The target is a DUF4160 domain-containing protein from Bacteria, one of the many protein families still labelled as a "domain of unknown function". The chain used here may be only one domain of it.

Target sequence: MPTVKNISSPYRFFFYSFDCNEPMHVHVQRERMACKFWLEPIALSKNHGFTSKELNTIREIIYNNRNKIVEAWHEHCGEASRSEN

The binder is a nanobody, a single antibody domain that recognizes its target mainly through three loops, CDR1, CDR2 and CDR3. Its residues are numbered straight along the chain, not by an antibody scheme.

Starting design: QVQLQESGGGLVQAGGSLKLSCTASGLTFSDYTMGWFRQIARKKREFVASIIAWLDYINYLDSVKGRFIISRDDAKNTLYLQMNSLKPEDTAVYYCAAGSLDKAGTRPEEYKYWGQGTQVTVSS

Every structure and every effect on binding described here was computed by structure prediction; none was measured in a laboratory.

In the starting model, all three loops met the target. In CDR1, the backbone of S30 hydrogen-bonded to the target's H48, while D31 hydrogen-bonded to H48 and lay against R32. CDR2 supplied most of the greasy surface: I52 rested on Y16 and F18, L55 on Y16 and H27, Y57 on F18, and W54 covered A34, C35, K36, K46 and H48. D56, beside them, formed a salt bridge with K46. In CDR3, the backbone of L101 hydrogen-bonded to Y16, and D102 paired its negative charge with R12 while touching F14 and Q29.

This design was the first parent. Each step below altered the parent of the moment, and a variant replaced it only if it was predicted to bind better.

**Step 1: D102E**

The swap exchanged one acid for another, one carbon longer, in CDR3. D102 held the target's R12 by a salt bridge and lay against F14 and Q29.

Predicted affinity for the target: maintained, with no real difference from the parent, which stayed in place. E102 kept every contact of D102 and added a hydrogen bond to Q29. The likely reason for the tie is that the negative charge facing R12 was preserved; the extra bond brought no visible gain.

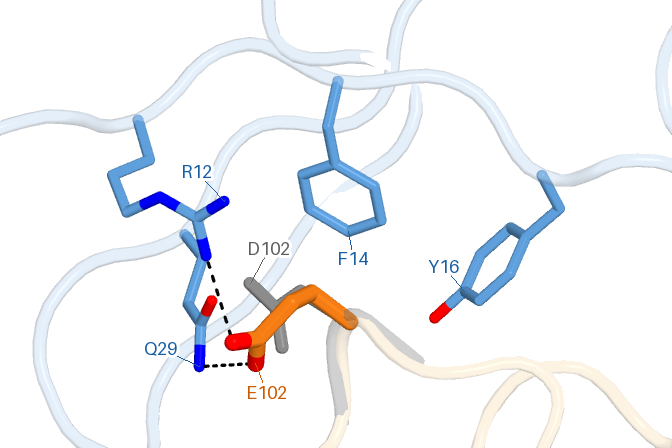
D102E in close-up, with the old side chain gray, the new one orange and the target's R12, F14, Y16 and Q29 blue. These views use one predicted model apiece and draw its polar contacts as dashes; the text follows the consensus of the predictions, so the two can differ.

**Step 2: L101P/A104E/T106Y**

Three CDR3 swaps were made together. L101 held Y16 through its backbone, A104 came lightly near Y16, S17 and F18, and T106 had no lasting contact with the target.

With L101P/A104E/T106Y, the overall complex was predicted to be far more loosely bound, and the parent was kept. The model gave no dependable placement for any of the three new residues. Proline restricts the backbone, which may have mattered where residue 101 used its backbone to hold Y16, but this step alone cannot separate the three swaps.

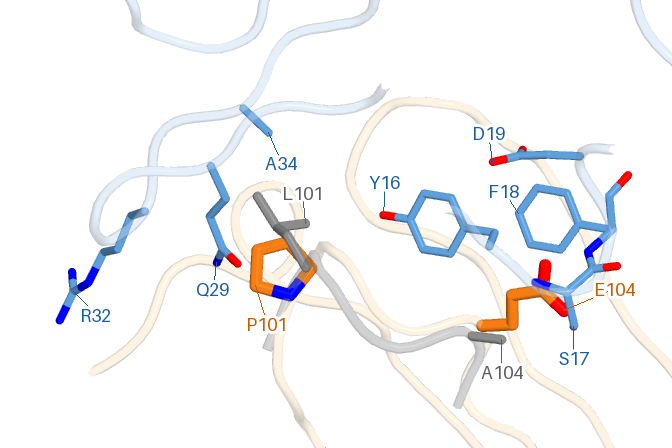
L101P and A104E, with the variant laid onto the parent's pose, near the target's Y16, S17, F18, Q29 and R32.

**Step 3: Y32G/L55D/L101R**

This step touched all three loops. Y32 in CDR1 made slight contact with the target's R32, L55 in CDR2 lay against Y16 and H27, and L101 in CDR3 made its backbone bond to Y16.

In the Y32G/L55D/L101R variant, recognition of the target was predicted to be much poorer, so the parent stood. None of the new residues could be placed with confidence. The set removed an aromatic ring and put charges where two greasy side chains had been, a plausible cause of the loss, though the share of each swap is unknown.

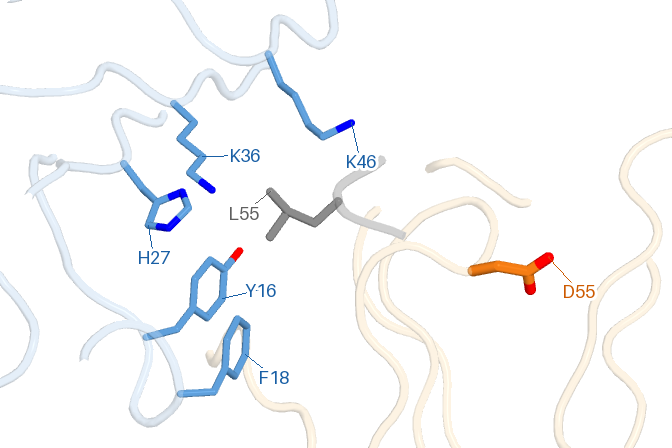
L55D, with the variant laid onto the parent's pose, near the target's Y16, F18, H27, K36 and K46.

**Step 4: K103E**

Here a positive side chain in CDR3 became a negative one. K103 sat at the edge of the contact, just brushing the target's Y16.

The K103E variant's engagement with the target was predicted to fade, a plain loss, and the parent was retained. E103 had no trustworthy position in the model. So slight a starting contact does not explain the result, and the reason stays open.

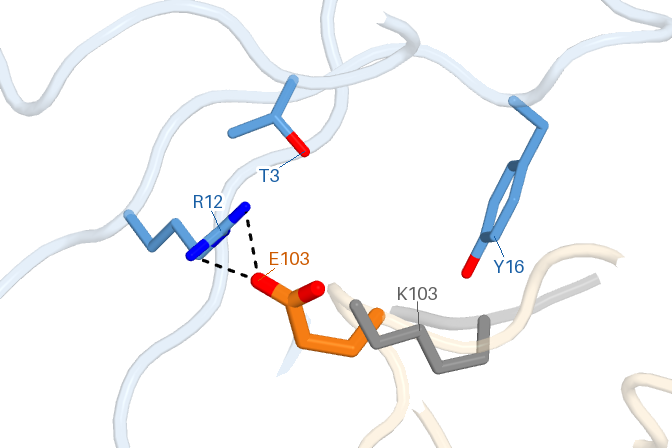
K103E in close-up, with the target's T3, R12 and Y16.

**Step 5: L55N**

This single swap put a polar amide in place of a greasy side chain in CDR2. L55 lay against the target's Y16 and H27.

Predicted affinity for the target: greatly worsened. The parent was unchanged, and N55 had no reliable placement. Asparagine is similar in size to leucine but polar, so the likely cost was the loss of greasy contact with Y16.

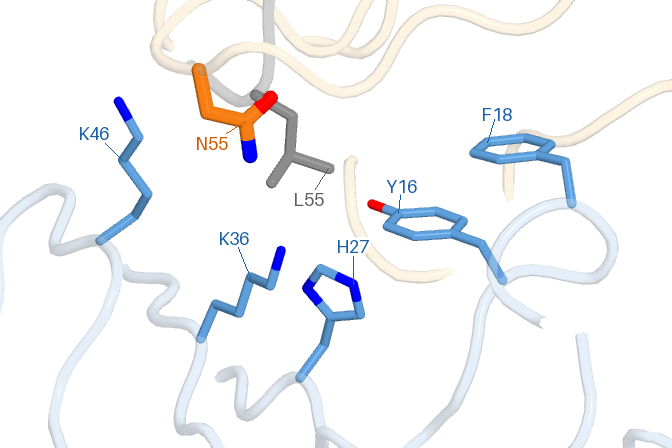
L55N in close-up, with the target's Y16, F18, H27, K36 and K46.

**Step 6: Y32V**

In CDR1, an aromatic residue with a hydroxyl group gave way to a small aliphatic one. Y32 touched the target's R32 only lightly.

With Y32V, the overall complex was predicted to be far more loosely bound, and the parent carried on. V32 could not be placed confidently. Valine has neither the ring nor the hydroxyl of tyrosine, which probably left it a poor partner for R32, although the faint original contact hardly accounts for so large a drop.

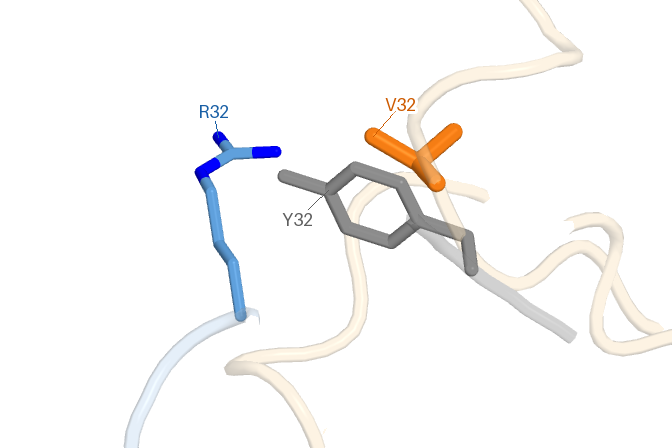
Y32V in close-up, with the target's R32.

**Step 7: I52M**

This CDR2 swap traded one greasy side chain for another that is longer and more flexible. I52 rested on the target's Y16 and F18.

In the I52M variant, recognition of the target was predicted to be much poorer, and the parent was kept. The model offered no firm position for M52. Greasy character alone was apparently not enough; the compact shape of isoleucine may suit Y16 and F18 better.

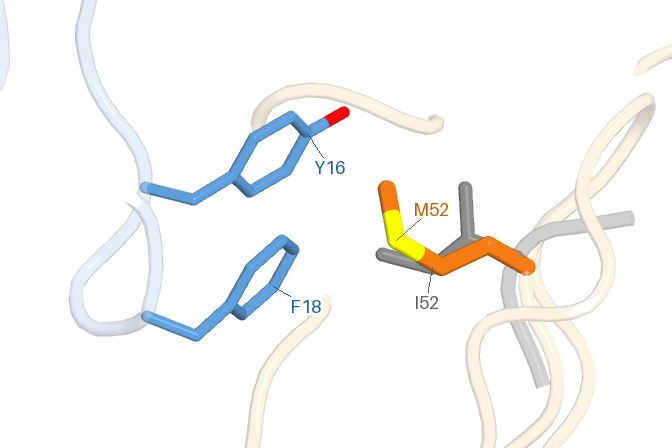
I52M, with the variant laid onto the parent's pose, near the target's Y16 and F18.

**Step 8: T106Y**

A small polar residue in CDR3 was replaced by a large aromatic one. T106 made no steady contact with the target.

The T106Y variant's engagement with the target was predicted to intensify, and this variant became the new parent. Y106 came within light reach of S17 and F18. A bigger aromatic side chain can extend to a loop that threonine did not reach, which probably helped, though the new contact was thin.

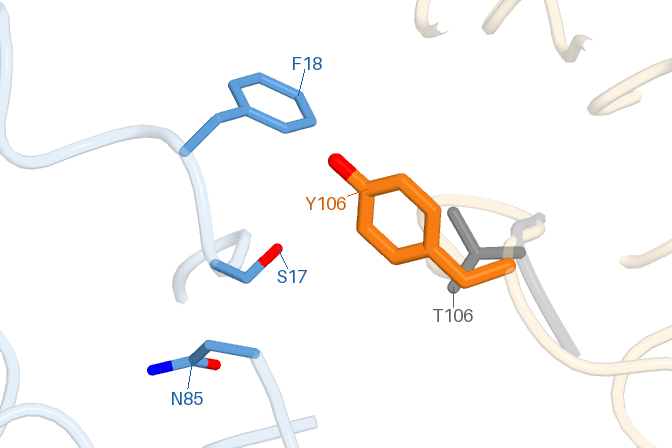
T106Y in close-up, with the target's S17, F18 and N85.

**Step 9: L55I/S100G/A104E**

Three swaps were made on the T106Y parent. L55 lay against the target's Y16 and H27, S100 came loosely near Q29, and A104 sat against F18.

Predicted affinity for the target: greatly worsened, so the parent remained. The binder settled in a different pose. There I55 had no lasting contact, G100 came only lightly near Y16 and F18, and E104 formed a salt bridge with K46. That attractive charge pair did not make up for the displaced interface, and the step does not show which swap moved the binder.

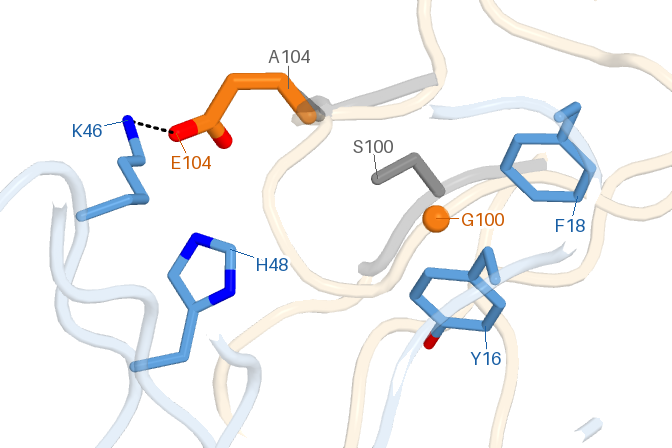
A104E and S100G, with the old binder laid onto the new pose, near the target's Y16, F18, K46 and H48.

**Step 10: L55I/A104E/E109S**

Two swaps from step 9 returned, this time with E109S in place of S100G. As before, L55 touched Y16 and H27 and A104 touched F18; E109 had no steady contact with the target.

With L55I/A104E/E109S, the overall complex was predicted to be more tightly bound, and the variant became the parent. I55 lay on Y16, F18 and K46. E104 lay against Y16, S17 and F18 and hydrogen-bonded to both the side chain and the backbone of S17. S109 still touched nothing, and the binder's K103 no longer crowded the like-charged R12. The new polar bonds to S17 are a likely source of the gain, but the three swaps were not separated.

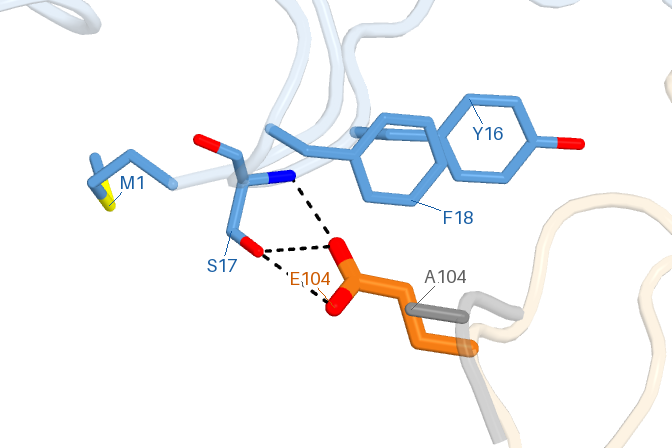
A104E in close-up, with the target's M1, Y16, S17 and F18.

**Step 11: I55N/S100G/D102P**

One CDR2 swap joined two in CDR3. In the new parent, I55 covered Y16, F18 and K46, S100 hydrogen-bonded to Q29, and D102 held R12 by its salt bridge.

In the I55N/S100G/D102P variant, recognition of the target was predicted to be much poorer, and the parent stayed. None of the three new residues had a dependable placement. Together the swaps removed a greasy contact, a side chain able to hydrogen-bond and the charge facing R12; any of these could have contributed.

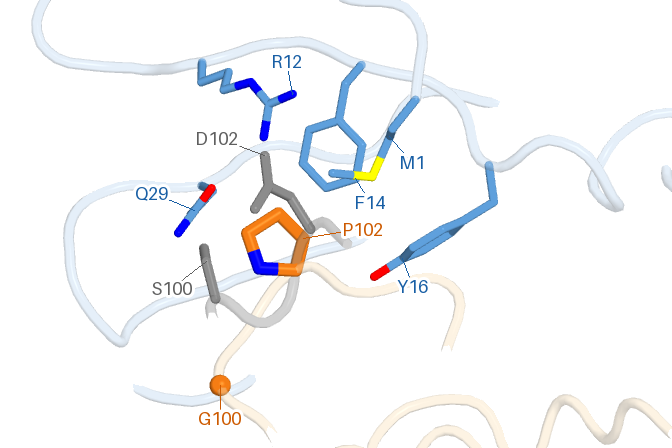
D102P and S100G in close-up, with the target's M1, R12, F14, Y16 and Q29.

**Step 12: D31S/S100G/L101F**

D31 in CDR1 lay against R32 and hydrogen-bonded to H48, and S100 bonded to Q29. L101 made its backbone bond to Y16 while its side chain covered Q29, R32 and A34.

The D31S/S100G/L101F variant's engagement with the target was predicted to fade badly, leaving the parent in place. F101 kept all the contacts of L101. S31, however, only grazed R32 and H48, G100 had no steady contact, and the S30 backbone bond to H48 disappeared. The damage therefore probably came more from the D31S and S100G side than from phenylalanine, though neither was tested alone.

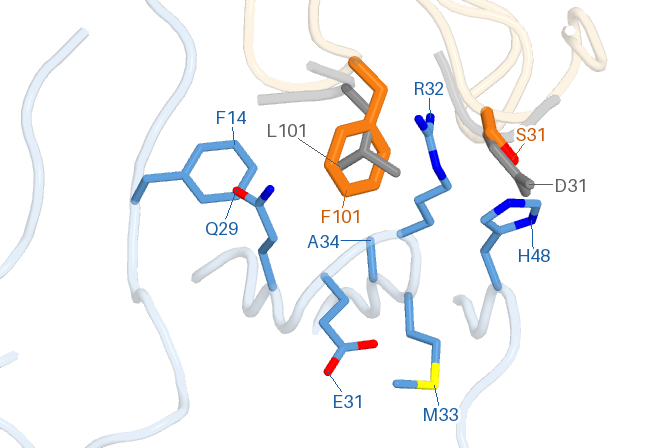
L101F and D31S in close-up, with the target's Q29, R32, A34 and H48.

**Step 13: L101P**

The proline from step 2 was now tried by itself. L101 gripped Y16 with its backbone and covered Q29, R32 and A34.

Predicted affinity for the target: greatly worsened, with no change of parent. P101 had no reliable position. Proline's restricted backbone is a likely cause at a residue whose backbone does part of the binding. The result also makes L101P the probable culprit in step 2, since T106Y alone, and later a set containing A104E, were predicted to help.

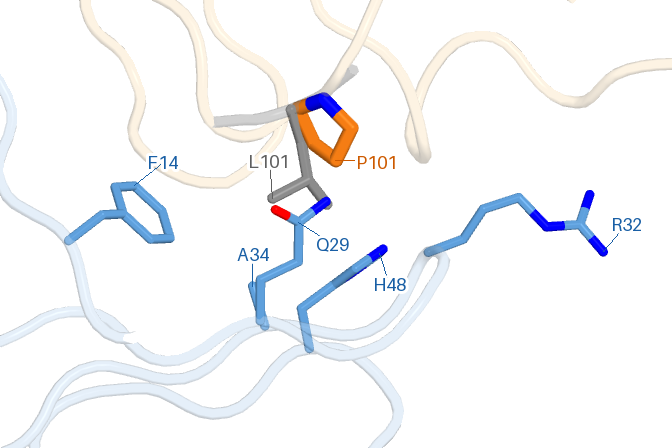
L101P, with the variant laid onto the parent's pose, near the target's F14, Q29, R32, A34 and H48.

**Step 14: K112D**

This swap reversed a charge near the end of CDR3. K112 had no steady contact with the target.

With K112D, the overall complex was predicted to be more tightly bound, and the variant became the parent. D112 did not touch the target either. The visible change was elsewhere: the binder's Y32 gained a hydrogen bond to the target's R32. The contacts do not show how a swap at 112 would produce that.

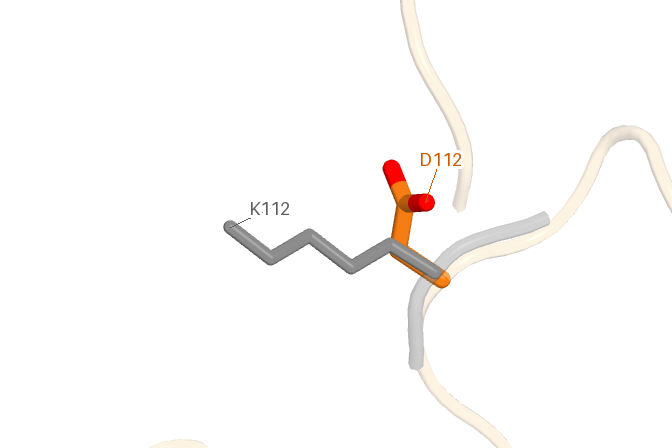
K112D in close-up, where no target residue lies close enough to be drawn.

**Step 15: I55E/L101P/E104S**

I55 lay on Y16, F18 and K46, and L101 held Y16 and covered Q29, R32 and A34. E104 touched M1, Y16, S17 and F18 and hydrogen-bonded to S17.

In the I55E/L101P/E104S variant, recognition of the target was predicted to be much poorer, so the parent was kept. No new residue could be placed with confidence. L101P had already been costly alone and probably was again; what the other two added cannot be told.

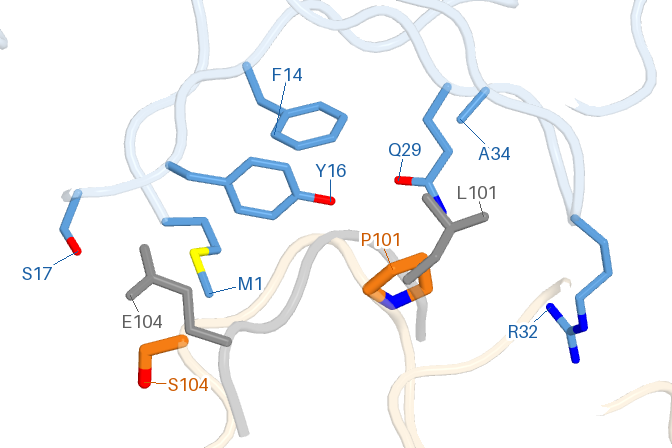
L101P and E104S, with the variant laid onto the parent's pose, near the target's M1, Y16, S17, Q29 and R32.

**Step 16: D102V**

An acid became a greasy residue of similar size. D102 held R12 by a salt bridge and touched F14 and Q29.

The D102V variant's engagement with the target was predicted to fade, a plain loss, and the parent was retained. V102 touched M1, F14 and Q29, and its backbone bonded to Y16, but the salt bridge was gone. So were the S30 bond to H48, the contact of D31 with R32 and the Y32 bond to R32. Valine has no charge to offer R12, the likeliest reason for the loss.

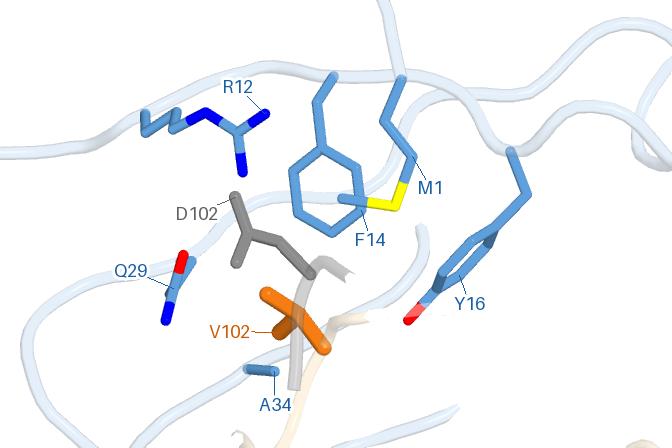
D102V in close-up, with the target's M1, R12, F14, Y16 and Q29.

**Step 17: Y32I/I52S/L101E**

Again all three loops changed. Y32 hydrogen-bonded to R32 and lay against it, I52 rested on Y16 and F18, and L101 held Y16 and covered Q29, R32 and A34.

Predicted affinity for the target: greatly worsened, and the parent stood. None of the new residues had a trustworthy placement. The set removed an aromatic ring and two greasy side chains, which fits the loss without dividing the blame.

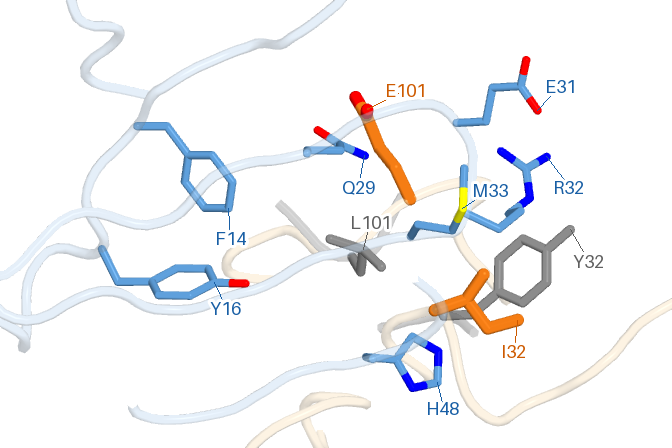
L101E and Y32I, with the variant laid onto the parent's pose, near the target's Y16, Q29, R32 and H48.

**The design that remained**

The best design overall was the parent from step 14. It differed from the start by L55I, A104E, T106Y, E109S and K112D, and was predicted to bind far better.

Final design: QVQLQESGGGLVQAGGSLKLSCTASGLTFSDYTMGWFRQIARKKREFVASIIAWIDYINYLDSVKGRFIISRDDAKNTLYLQMNSLKPEDTAVYYCAAGSLDKEGYRPSEYDYWGQGTQVTVSS

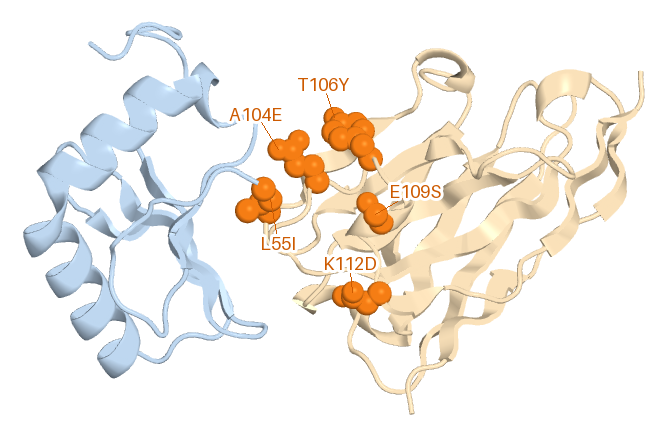
The whole final complex, with the target pale blue, the binder pale orange and the side chains that differ from the start shown as orange spheres.

**What this target wants from a binder**

The predictions favor a greasy CDR2 against the target's Y16 and F18. Position 52 suited isoleucine, and even methionine was costly. Position 55 accepted leucine or isoleucine; asparagine failed alone, and the acids failed in mixed sets. W54 and Y57 also cover this surface, but were never varied.

Position 102 should carry an acid to face R12: aspartate and glutamate ranked alike, while valine lost ground. Position 101 is best left as leucine. Proline there failed by itself, charged residues failed only in company, and phenylalanine kept the contacts within a losing set. Tyrosine is favored at 32, beside the target's R32, since valine alone was very costly.

Near S17 and F18, glutamate at 104 and tyrosine at 106 look useful, the first with less certainty because it never came alone. D31 and S100 seem worth keeping for their bonds to H48 and Q29, though their replacements were tried only in combination. K103 is also better left alone, and the gain from K112D is a reminder that a predicted benefit can come from a residue that never touches the target.